User: The target is a CP12 domain-containing protein.

Target sequence: MESIEKHIEKDKEILQDPTTNPQMRRHIEGELHDLEEYVEHHKKEIEEGDHHDPSYLELFCDQNPSEPECLVYDD

Starting antibody Fv, numbered sequentially along each chain: VH: EVQLVESGGGLVQPGGSLRLSCAASGFSISSYRMHWVRQAPGKGLEWVASIRPSKGKTYYADSVKGRFTISADTSKNTAYLQMNSLRAEDTAVYYCARDRRIGALDYWGQGTLVTVSS VL: DIQMTQSPSSLSASVGDRVTITCRASQSVSLRLAWYQQKPGKAPKLLIYSADNLESGVPSRFSGSRSGTDFTLTISSLQPEDFATYYCQQSYSLPLTFGQGTKVEIK

This is the structural model for those sequences.
């Protein structure tokens, strides 16, 4: 997506579509939650103009910072 | 507007020293990881050093360890590269770049040329 | 150190052609792979982050993909402004390493 805000907007549109199947709906609800939580955790960066759409890896590591694939740099 | 401006490049003799500066505007360097990446004339890109200013963590390529020191002054929103014991093979354009902590360098300065020659 | 091997080293193509550039990592780098475009006399510009995510402001004709340790940058319809050198870069482990570059020339 062009930005995290566009991604959130798209997910909300999918959830408002009555033809969305139940498995897709559950997946999108989880993704939307992760995106909104990412926004809260990265509010300063977003206010400074970093609106990039987070990748699956970025969302995963935001939720799971101690996983081996998220510890590549000792941050 | 995010902007990075490198300065401090020039001509220096082997064994000499230079200090490069990377002045950042439009964002706080304390929210990001900052990198120096160099490019020898007609060659590819080579990572040199990184700093996480909020934690003071620094990392170096083996080719520069012990000779180069990366630092940051968050009050001036500026990163630095102190280069000592310079060699001919250090001749390159030196870029500073911002990393939003995923290792992708989303903003780069225009670079400053360092020439190490007798 | 993780070596990033790009192919081809250079190519010539016509406006409108589909162009594919490949980058192979010497070991797994997960999805921590970026693509850059560099025009002569300019700094590199980020195109793709995390293997297949398009950076904001980059034309949609650019795309990235991954199969194991092989990563691909595709330009679906080459434009005159796409004359540049392209680099891949892994960020899975330090040192950060770049491919040697692929020069794209427009016929």
């Amino acid at each position: 997506m062009e930005s995290i805000e566009k991604h959130i907007e798209k997910d909300k549109e999918i959830l408002q579509d009555p033809t969305t199947n139940p498995q897709m709906r559950r997946h999108i609800e989880g993704e939307l939650h992760d995106l909104e939580e990412y926004v809260e955790h990265h509010k300063k960066e977003i206010e400074e103009g970093d609106h990039h759409d987070p990748s699956y890896l970025e969302l995963f590591c935001d939720q799971n910072p101690s996983e081996p694939e998220c510890l590549v740099y000792d941050d | 507007e995010v902007q990075l401006v490198e300065s401090g490049g020039g001509l220096v003799q082997p064994g000499g020293s230079l200090r490069l500066s990377c002045a950042a505007s439009g964002f706080s360097i304390s929210s990001y990881r900052m990198h120096w990446v160099r490019q020898a004339p007609g060659k590819g890109l080579e990572w040199v050093a990184s700093i996480r200013p909020s934690k003071g963590k620094t990392y170096y390529a083996d080719s520069v360890k012990g000779r180069f020191t990366i630092s940051a002054d968050t009050s001036k929103n500026t990163a630095y590269l102190q280069m000592n014991s310079l060699r001919a093979e250090d001749t390159a354009v030196y870029y500073c770049a911002r990393d939003r902590r995923i290792g992708a360098l989303d903003y780069w300065g225009q670079g400053t040329l360092v020439t190490v020659s007798s | 150190d993780i070596q990033m091997t790009q192919s081809p080293s250079s190519l010539s193509a016509s406006v409108g052609d589909r162009v594919t550039i490949t980058c192979r990592a010497s070991q797994s780098v997960s999805l921590r792979l970026a693509w850059y475009q560099q025009k002569p006399g300019k700094a590199p510009k980020l195109l793709i982050y995390s293997a297949d995510n398009l950076e904001s402001g980059v034309p949609s004709r650019f795309s990235g993909s991954r199969s194991g340790t092989d990563f691909t940058l595709t330009i679906s319809s080459l434009q005159p402004e796409d004359f540049a050198t392209y680099y891949c870069q892994q960020s899975y482990s330090l040192p950060l390493t770049f491919g040697q570059g692929t020069k794209v020339e427009i016929k």

Advisor: All structures and outcomes here come from computational prediction, so real binding may differ.

User: What does H:D99R do in the heavy chain?

Advisor: Predicted binding is stronger. H:Asp99, in CDR-H3, has no stable contact with the target, whereas arginine forms a salt bridge with the target's Asp74 and a hydrogen bond with its Tyr73. Nearby contacts rearrange: H:Arg33 moves from Tyr73 to Asp74, and H:Arg52 loses its salt bridge with Asp75. A positive charge probably suits the target's acidic tail better than a negative one. The swap is kept.

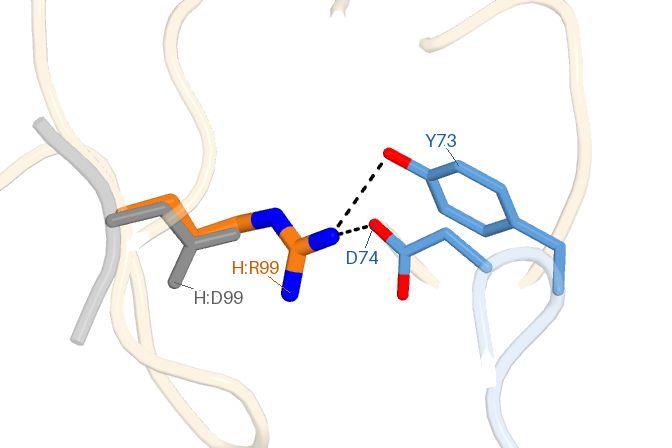
H:D99R is shown with the old side chain in gray, the new one in orange, and target residues Tyr73 and Asp74 in blue. Each close-up shows one of several predicted models, with close polar atoms joined by dashes; some don't hold up in repeat predictions, and the text doesn't count them.

User: What about adding H:Y32W?

Advisor: The modelled interface improves, and this variant becomes the best design so far. In CDR-H1, H:Tyr32 hydrogen-bonds to the target's Asp50. Tryptophan instead lies against Glu45, Glu48 and Asp50 and hydrogen-bonds to Glu48. Its larger ring plausibly covers more of this patch while still offering a donor. H:Phe27 and H:Arg98 also engage Glu48, although H:Arg100 gives up a salt bridge with Glu58.

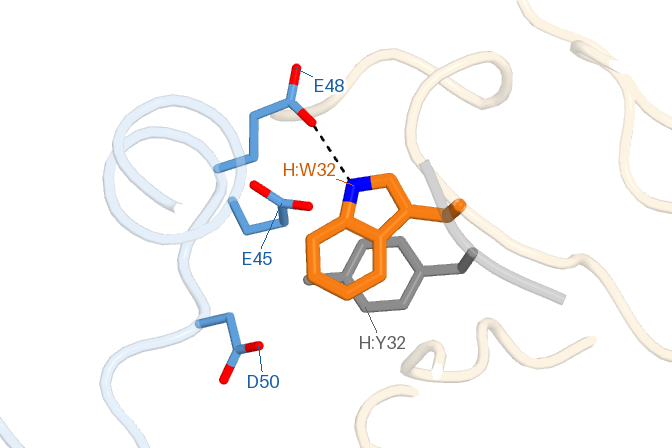
H:Y32W is shown with target residues Glu45, Glu48 and Asp50.

User: How does L:L31I fare in the light chain?

Advisor: It is predicted to bind far worse. L:Leu31, in CDR-L1, makes no consistent target contact at this stage, and the variant cannot be placed reliably on the target. Isoleucine branches closer to the backbone and might disturb the loop, but the contacts do not explain the drop. Leucine stays.

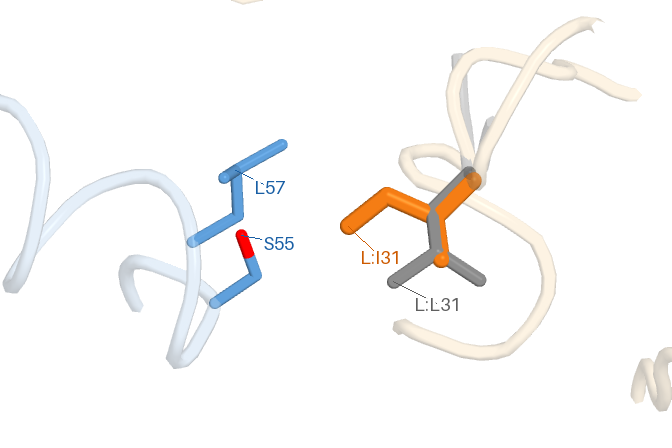
L:L31I is overlaid on the earlier design's pose, with target residues Ser55 and Leu57.

User: And H:R99Y?

Advisor: The modelled interaction gets weaker. Tyrosine still rests against the target's Tyr73, and it touches and hydrogen-bonds to Asp75, but arginine's salt bridge with Asp74 and hydrogen bond with Tyr73 are gone. H:Lys57 and H:Tyr59 also lose hydrogen bonds to the tail's backbone. H:Arg52 picks up a salt bridge with Asp74, apparently too little to compensate, so H:Arg99 is retained.

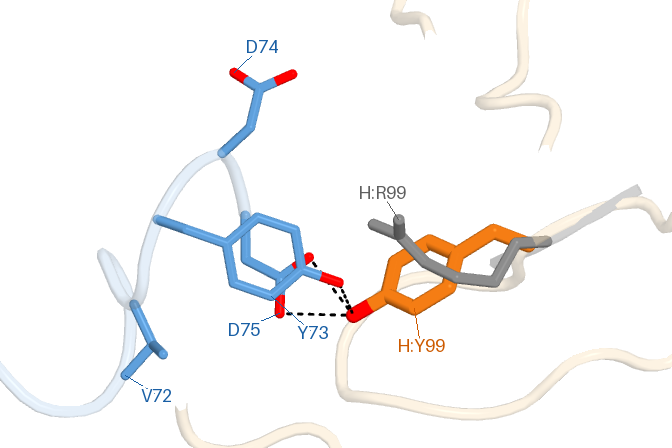
H:R99Y is shown with target residues Val72, Tyr73, Asp74 and Asp75.

User: What happens with H:R100Y?

Advisor: Predicted binding is much weaker. H:Arg100 forms a salt bridge with the target's Asp50 while both stacking against and hydrogen-bonding to His52. With tyrosine, no dependable binding arrangement emerges. A ring could in principle lie against histidine, but it cannot supply the charge, which may be what anchors this loop. The swap is dropped.

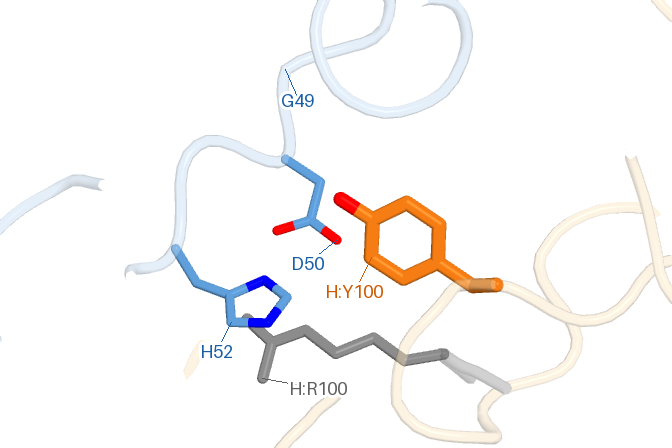
H:R100Y is shown with target residues Gly49, Asp50 and His52.

User: How about H:R52Y?

Advisor: The predicted effect is positive. In the best design so far, H:Arg52 of CDR-H2 hydrogen-bonds to the backbone of the target's Asp74 and Asp75 but forms no salt bridge. Tyrosine packs against Asp74, and H:Lys55 comes into contact with Asp75. With other basic residues already pairing with the tail, a broad ring may be more useful here than another charge. This swap joins H:D99R/H:Y32W.

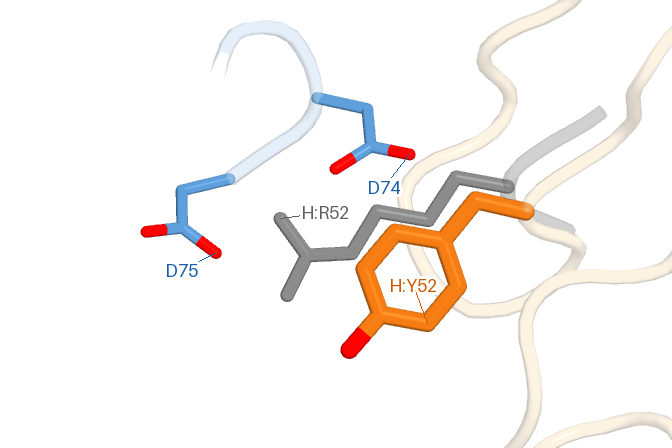
H:R52Y is shown with target residues Asp74 and Asp75.

User: What does the reversal H:R99D do in that design?

Advisor: The modelled interface deteriorates. Aspartate manages a hydrogen bond with the target's Tyr73 but loses arginine's packing there and the salt bridge with Asp74. H:Tyr52, H:Lys55 and H:Lys57 also lose packing against the tail. Arginine has now outperformed both an acidic and an aromatic residue here, which suggests its positive charge matters. It stays.

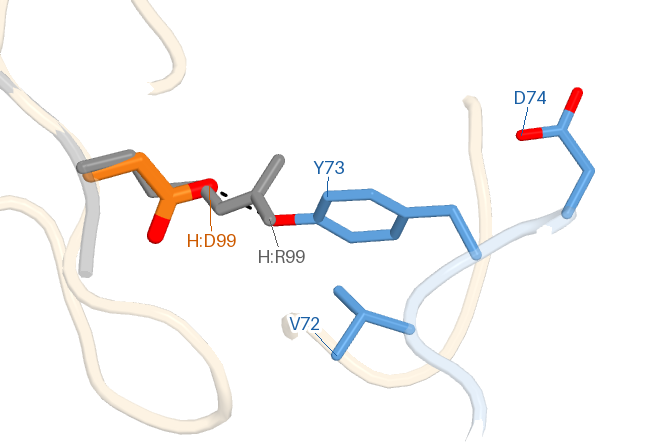
H:R99D is shown with target residues Val72, Tyr73 and Asp74.

User: And H:Y107R?

Advisor: This variant is predicted to bind worse. H:Tyr107, at the end of CDR-H3, only grazes the target's Gly49, while arginine hydrogen-bonds to that residue's backbone. The added bond does not account for the decline, so tyrosine may have a role within the antibody that target contacts do not reveal. The swap is not carried forward.

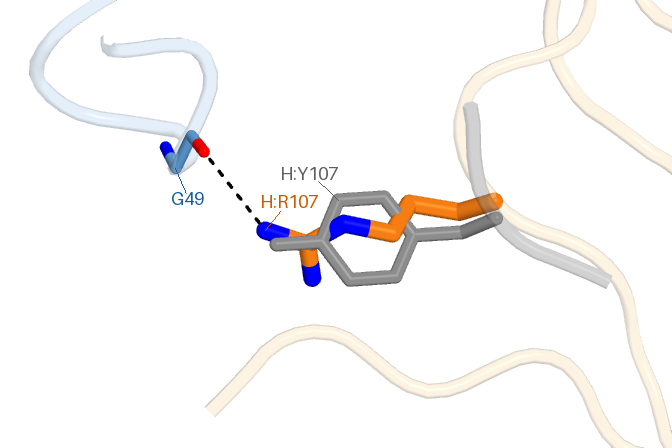
H:Y107R is shown with target residue Gly49.

User: What is the effect of H:R100T?

Advisor: The predicted effect is strongly negative. The variant has no trustworthy modelled position on the target. Threonine is short and neutral, so it is unlikely to reproduce arginine's salt bridge with Asp50 or its contacts with His52. Since tyrosine also fares badly, this site seems to need reach and positive charge together. H:Arg100 remains.

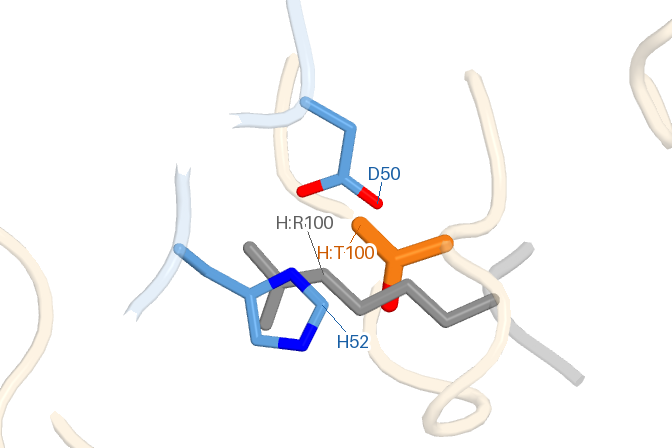
H:R100T is shown with target residues Asp50 and His52.

User: What about H:R98T?

Advisor: The modelled interaction gets far weaker. H:Arg98, at the base of CDR-H3, hydrogen-bonds to the backbone of the target's Glu48, and with threonine the way the two proteins meet becomes uncertain. Threonine is probably too short to make that bond. Arginine here also often supports the shape of CDR-H3, so the cost may go beyond the contact itself. The swap is discarded.

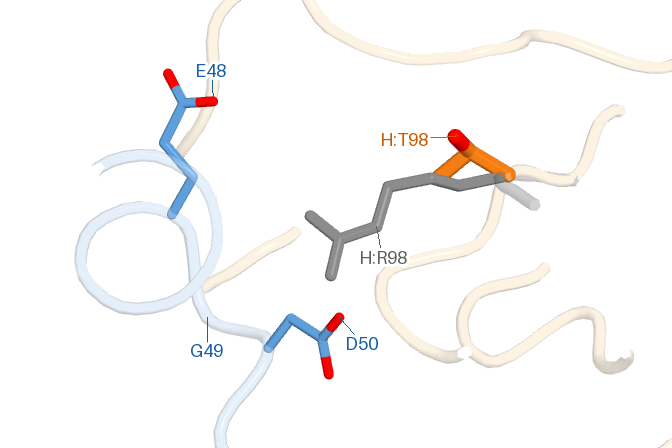
H:R98T is overlaid on the earlier design's pose, with target residues Glu48, Gly49 and Asp50.

User: How does L:L94P do?

Advisor: It is predicted to bind better. Both leucine and proline at this CDR-L3 position sit against the target's Tyr73, and with proline, L:Leu96 also meets that ring. Proline restricts the backbone and packs well with aromatic side chains, so it may hold the loop in a shape that cradles Tyr73. This variant is now the best design so far.

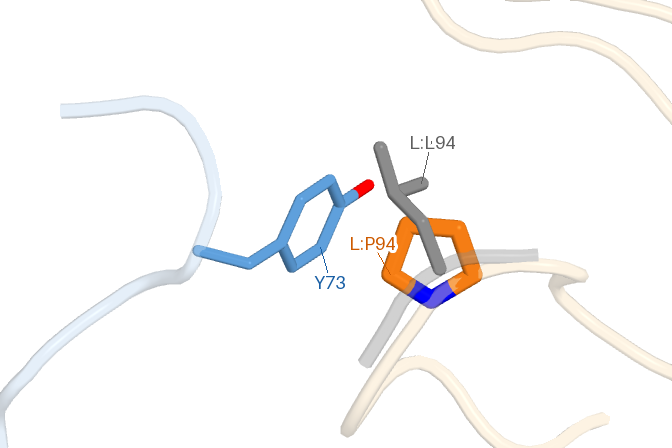
L:L94P is shown with target residue Tyr73.

User: And H:Y107F on top of that?

Advisor: Predicted binding is weaker. Phenylalanine, like tyrosine, only brushes the target's Gly49, but elsewhere H:Arg99 stops packing against Tyr73. The swap removes just a hydroxyl, and the direct contacts do not show why that matters. Since arginine lacks this group too, tyrosine's ring and hydroxyl together may help position the loop. H:Tyr107 is kept.

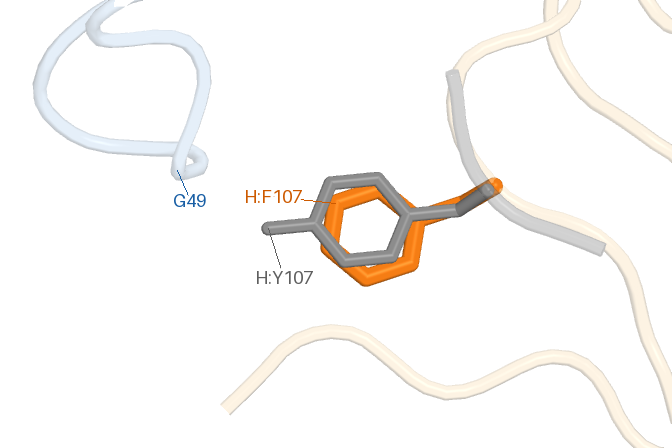
H:Y107F is shown with target residue Gly49.

User: What happens with H:R33N?

Advisor: The modelled interface deteriorates sharply. H:Arg33, in CDR-H1, lies against the target's Asp74 and forms salt bridges with both Asp74 and Asp75. Asparagine offers only a hydrogen bond to Asp74. H:Arg101 also loses its hold on the Cys70 backbone and on Val72. A shorter, neutral side chain probably cannot secure both acids, which would loosen the neighboring stretch too. Arginine stays.

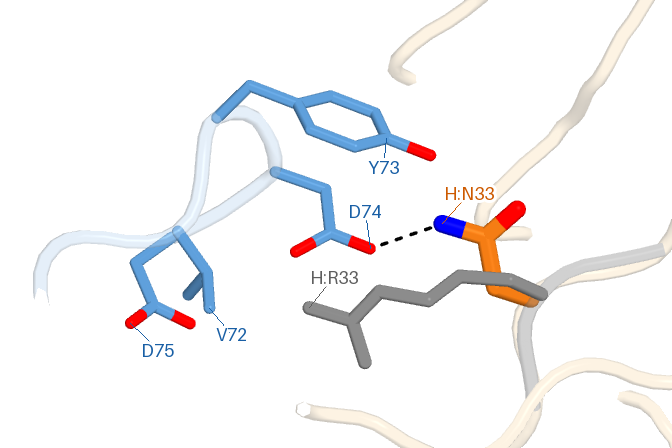
H:R33N is shown with target residues Val72, Tyr73, Asp74 and Asp75.

User: How about H:Y52L?

Advisor: The predicted effect is negative. H:Tyr52 packs against the target's Asp74, whereas leucine hardly reaches it. Tyrosine is thus favored over both arginine and leucine, suggesting that its long, flat side chain fits here and that removing the charge is not enough. The design keeps H:Tyr52.

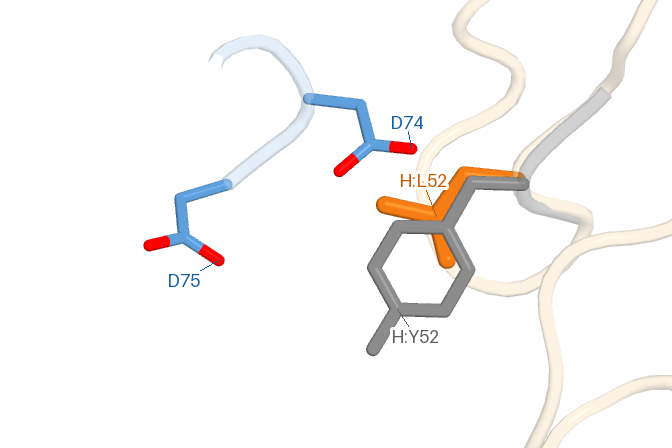
H:Y52L is shown with target residues Asp74 and Asp75.

User: And H:S28H?

Advisor: The modelled interaction gets weaker. H:Ser28, in CDR-H1, hydrogen-bonds to the target's Glu48 through its own backbone. Histidine preserves that bond and adds one from its side chain, so the contacts leave the result unexplained. An extra hydrogen bond on an exposed surface may not repay the cost of displacing water and immobilizing a side chain. Serine is retained.

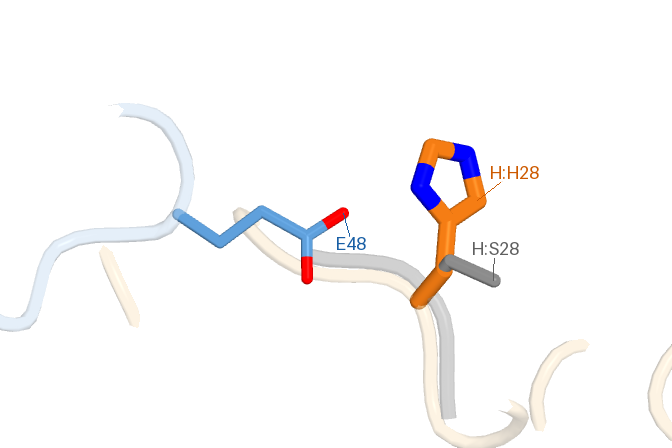
H:S28H is shown with target residue Glu48.

User: Which design is best overall?

Advisor: It is the one carrying H:Y32W/H:R52Y/H:D99R/L:L94P. It is predicted to bind far better than the starting antibody, and its interface is modelled with confidence.

Final sequences: VH: EVQLVESGGGLVQPGGSLRLSCAASGFSISSWRMHWVRQAPGKGLEWVASIYPSKGKTYYADSVKGRFTISADTSKNTAYLQMNSLRAEDTAVYYCARRRRIGALDYWGQGTLVTVSS VL: DIQMTQSPSSLSASVGDRVTITCRASQSVSLRLAWYQQKPGKAPKLLIYSADNLESGVPSRFSGSRSGTDFTLTISSLQPEDFATYYCQQSYSPPLTFGQGTKVEIK

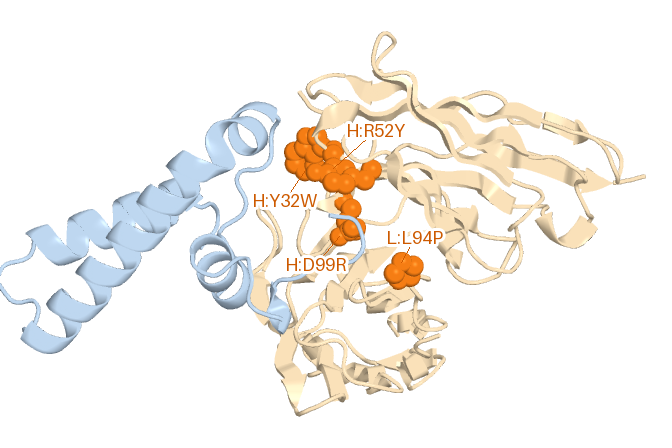
The whole final complex shows the target in pale blue, the binder in pale orange, and the side chains that differ from the start as orange spheres.

User: What does this target want from a binder?

Advisor: The predictions favor long, positively charged side chains that reach specific partners on its acidic surface. H:Arg33 and H:Arg99 pair with the Asp74 and Asp75 end of the tail, H:Arg100 engages Asp50 and His52, and H:Arg98 holds the Glu48 backbone.

Around these anchors, they favor rings that pack well: H:Trp32 across Glu45 and Asp50 with a hydrogen bond to Glu48, H:Tyr52 against Asp74, and L:Pro94 beside L:Leu96 against Tyr73. H:Ile102 adds nonpolar contact with Leu57, Glu58 and Cys61, though no variant tests it.

They argue against replacing the anchoring arginines with neutral residues or putting an acid at H:99. They also discourage adding charge or hydrogen bonds indiscriminately, since tyrosine is preferred to arginine at H:52 and H:107, and serine to histidine at H:28. Finally, sparse target contact does not make a position free to change: even conservative swaps at L:Leu31 and H:Tyr107 weaken predicted binding.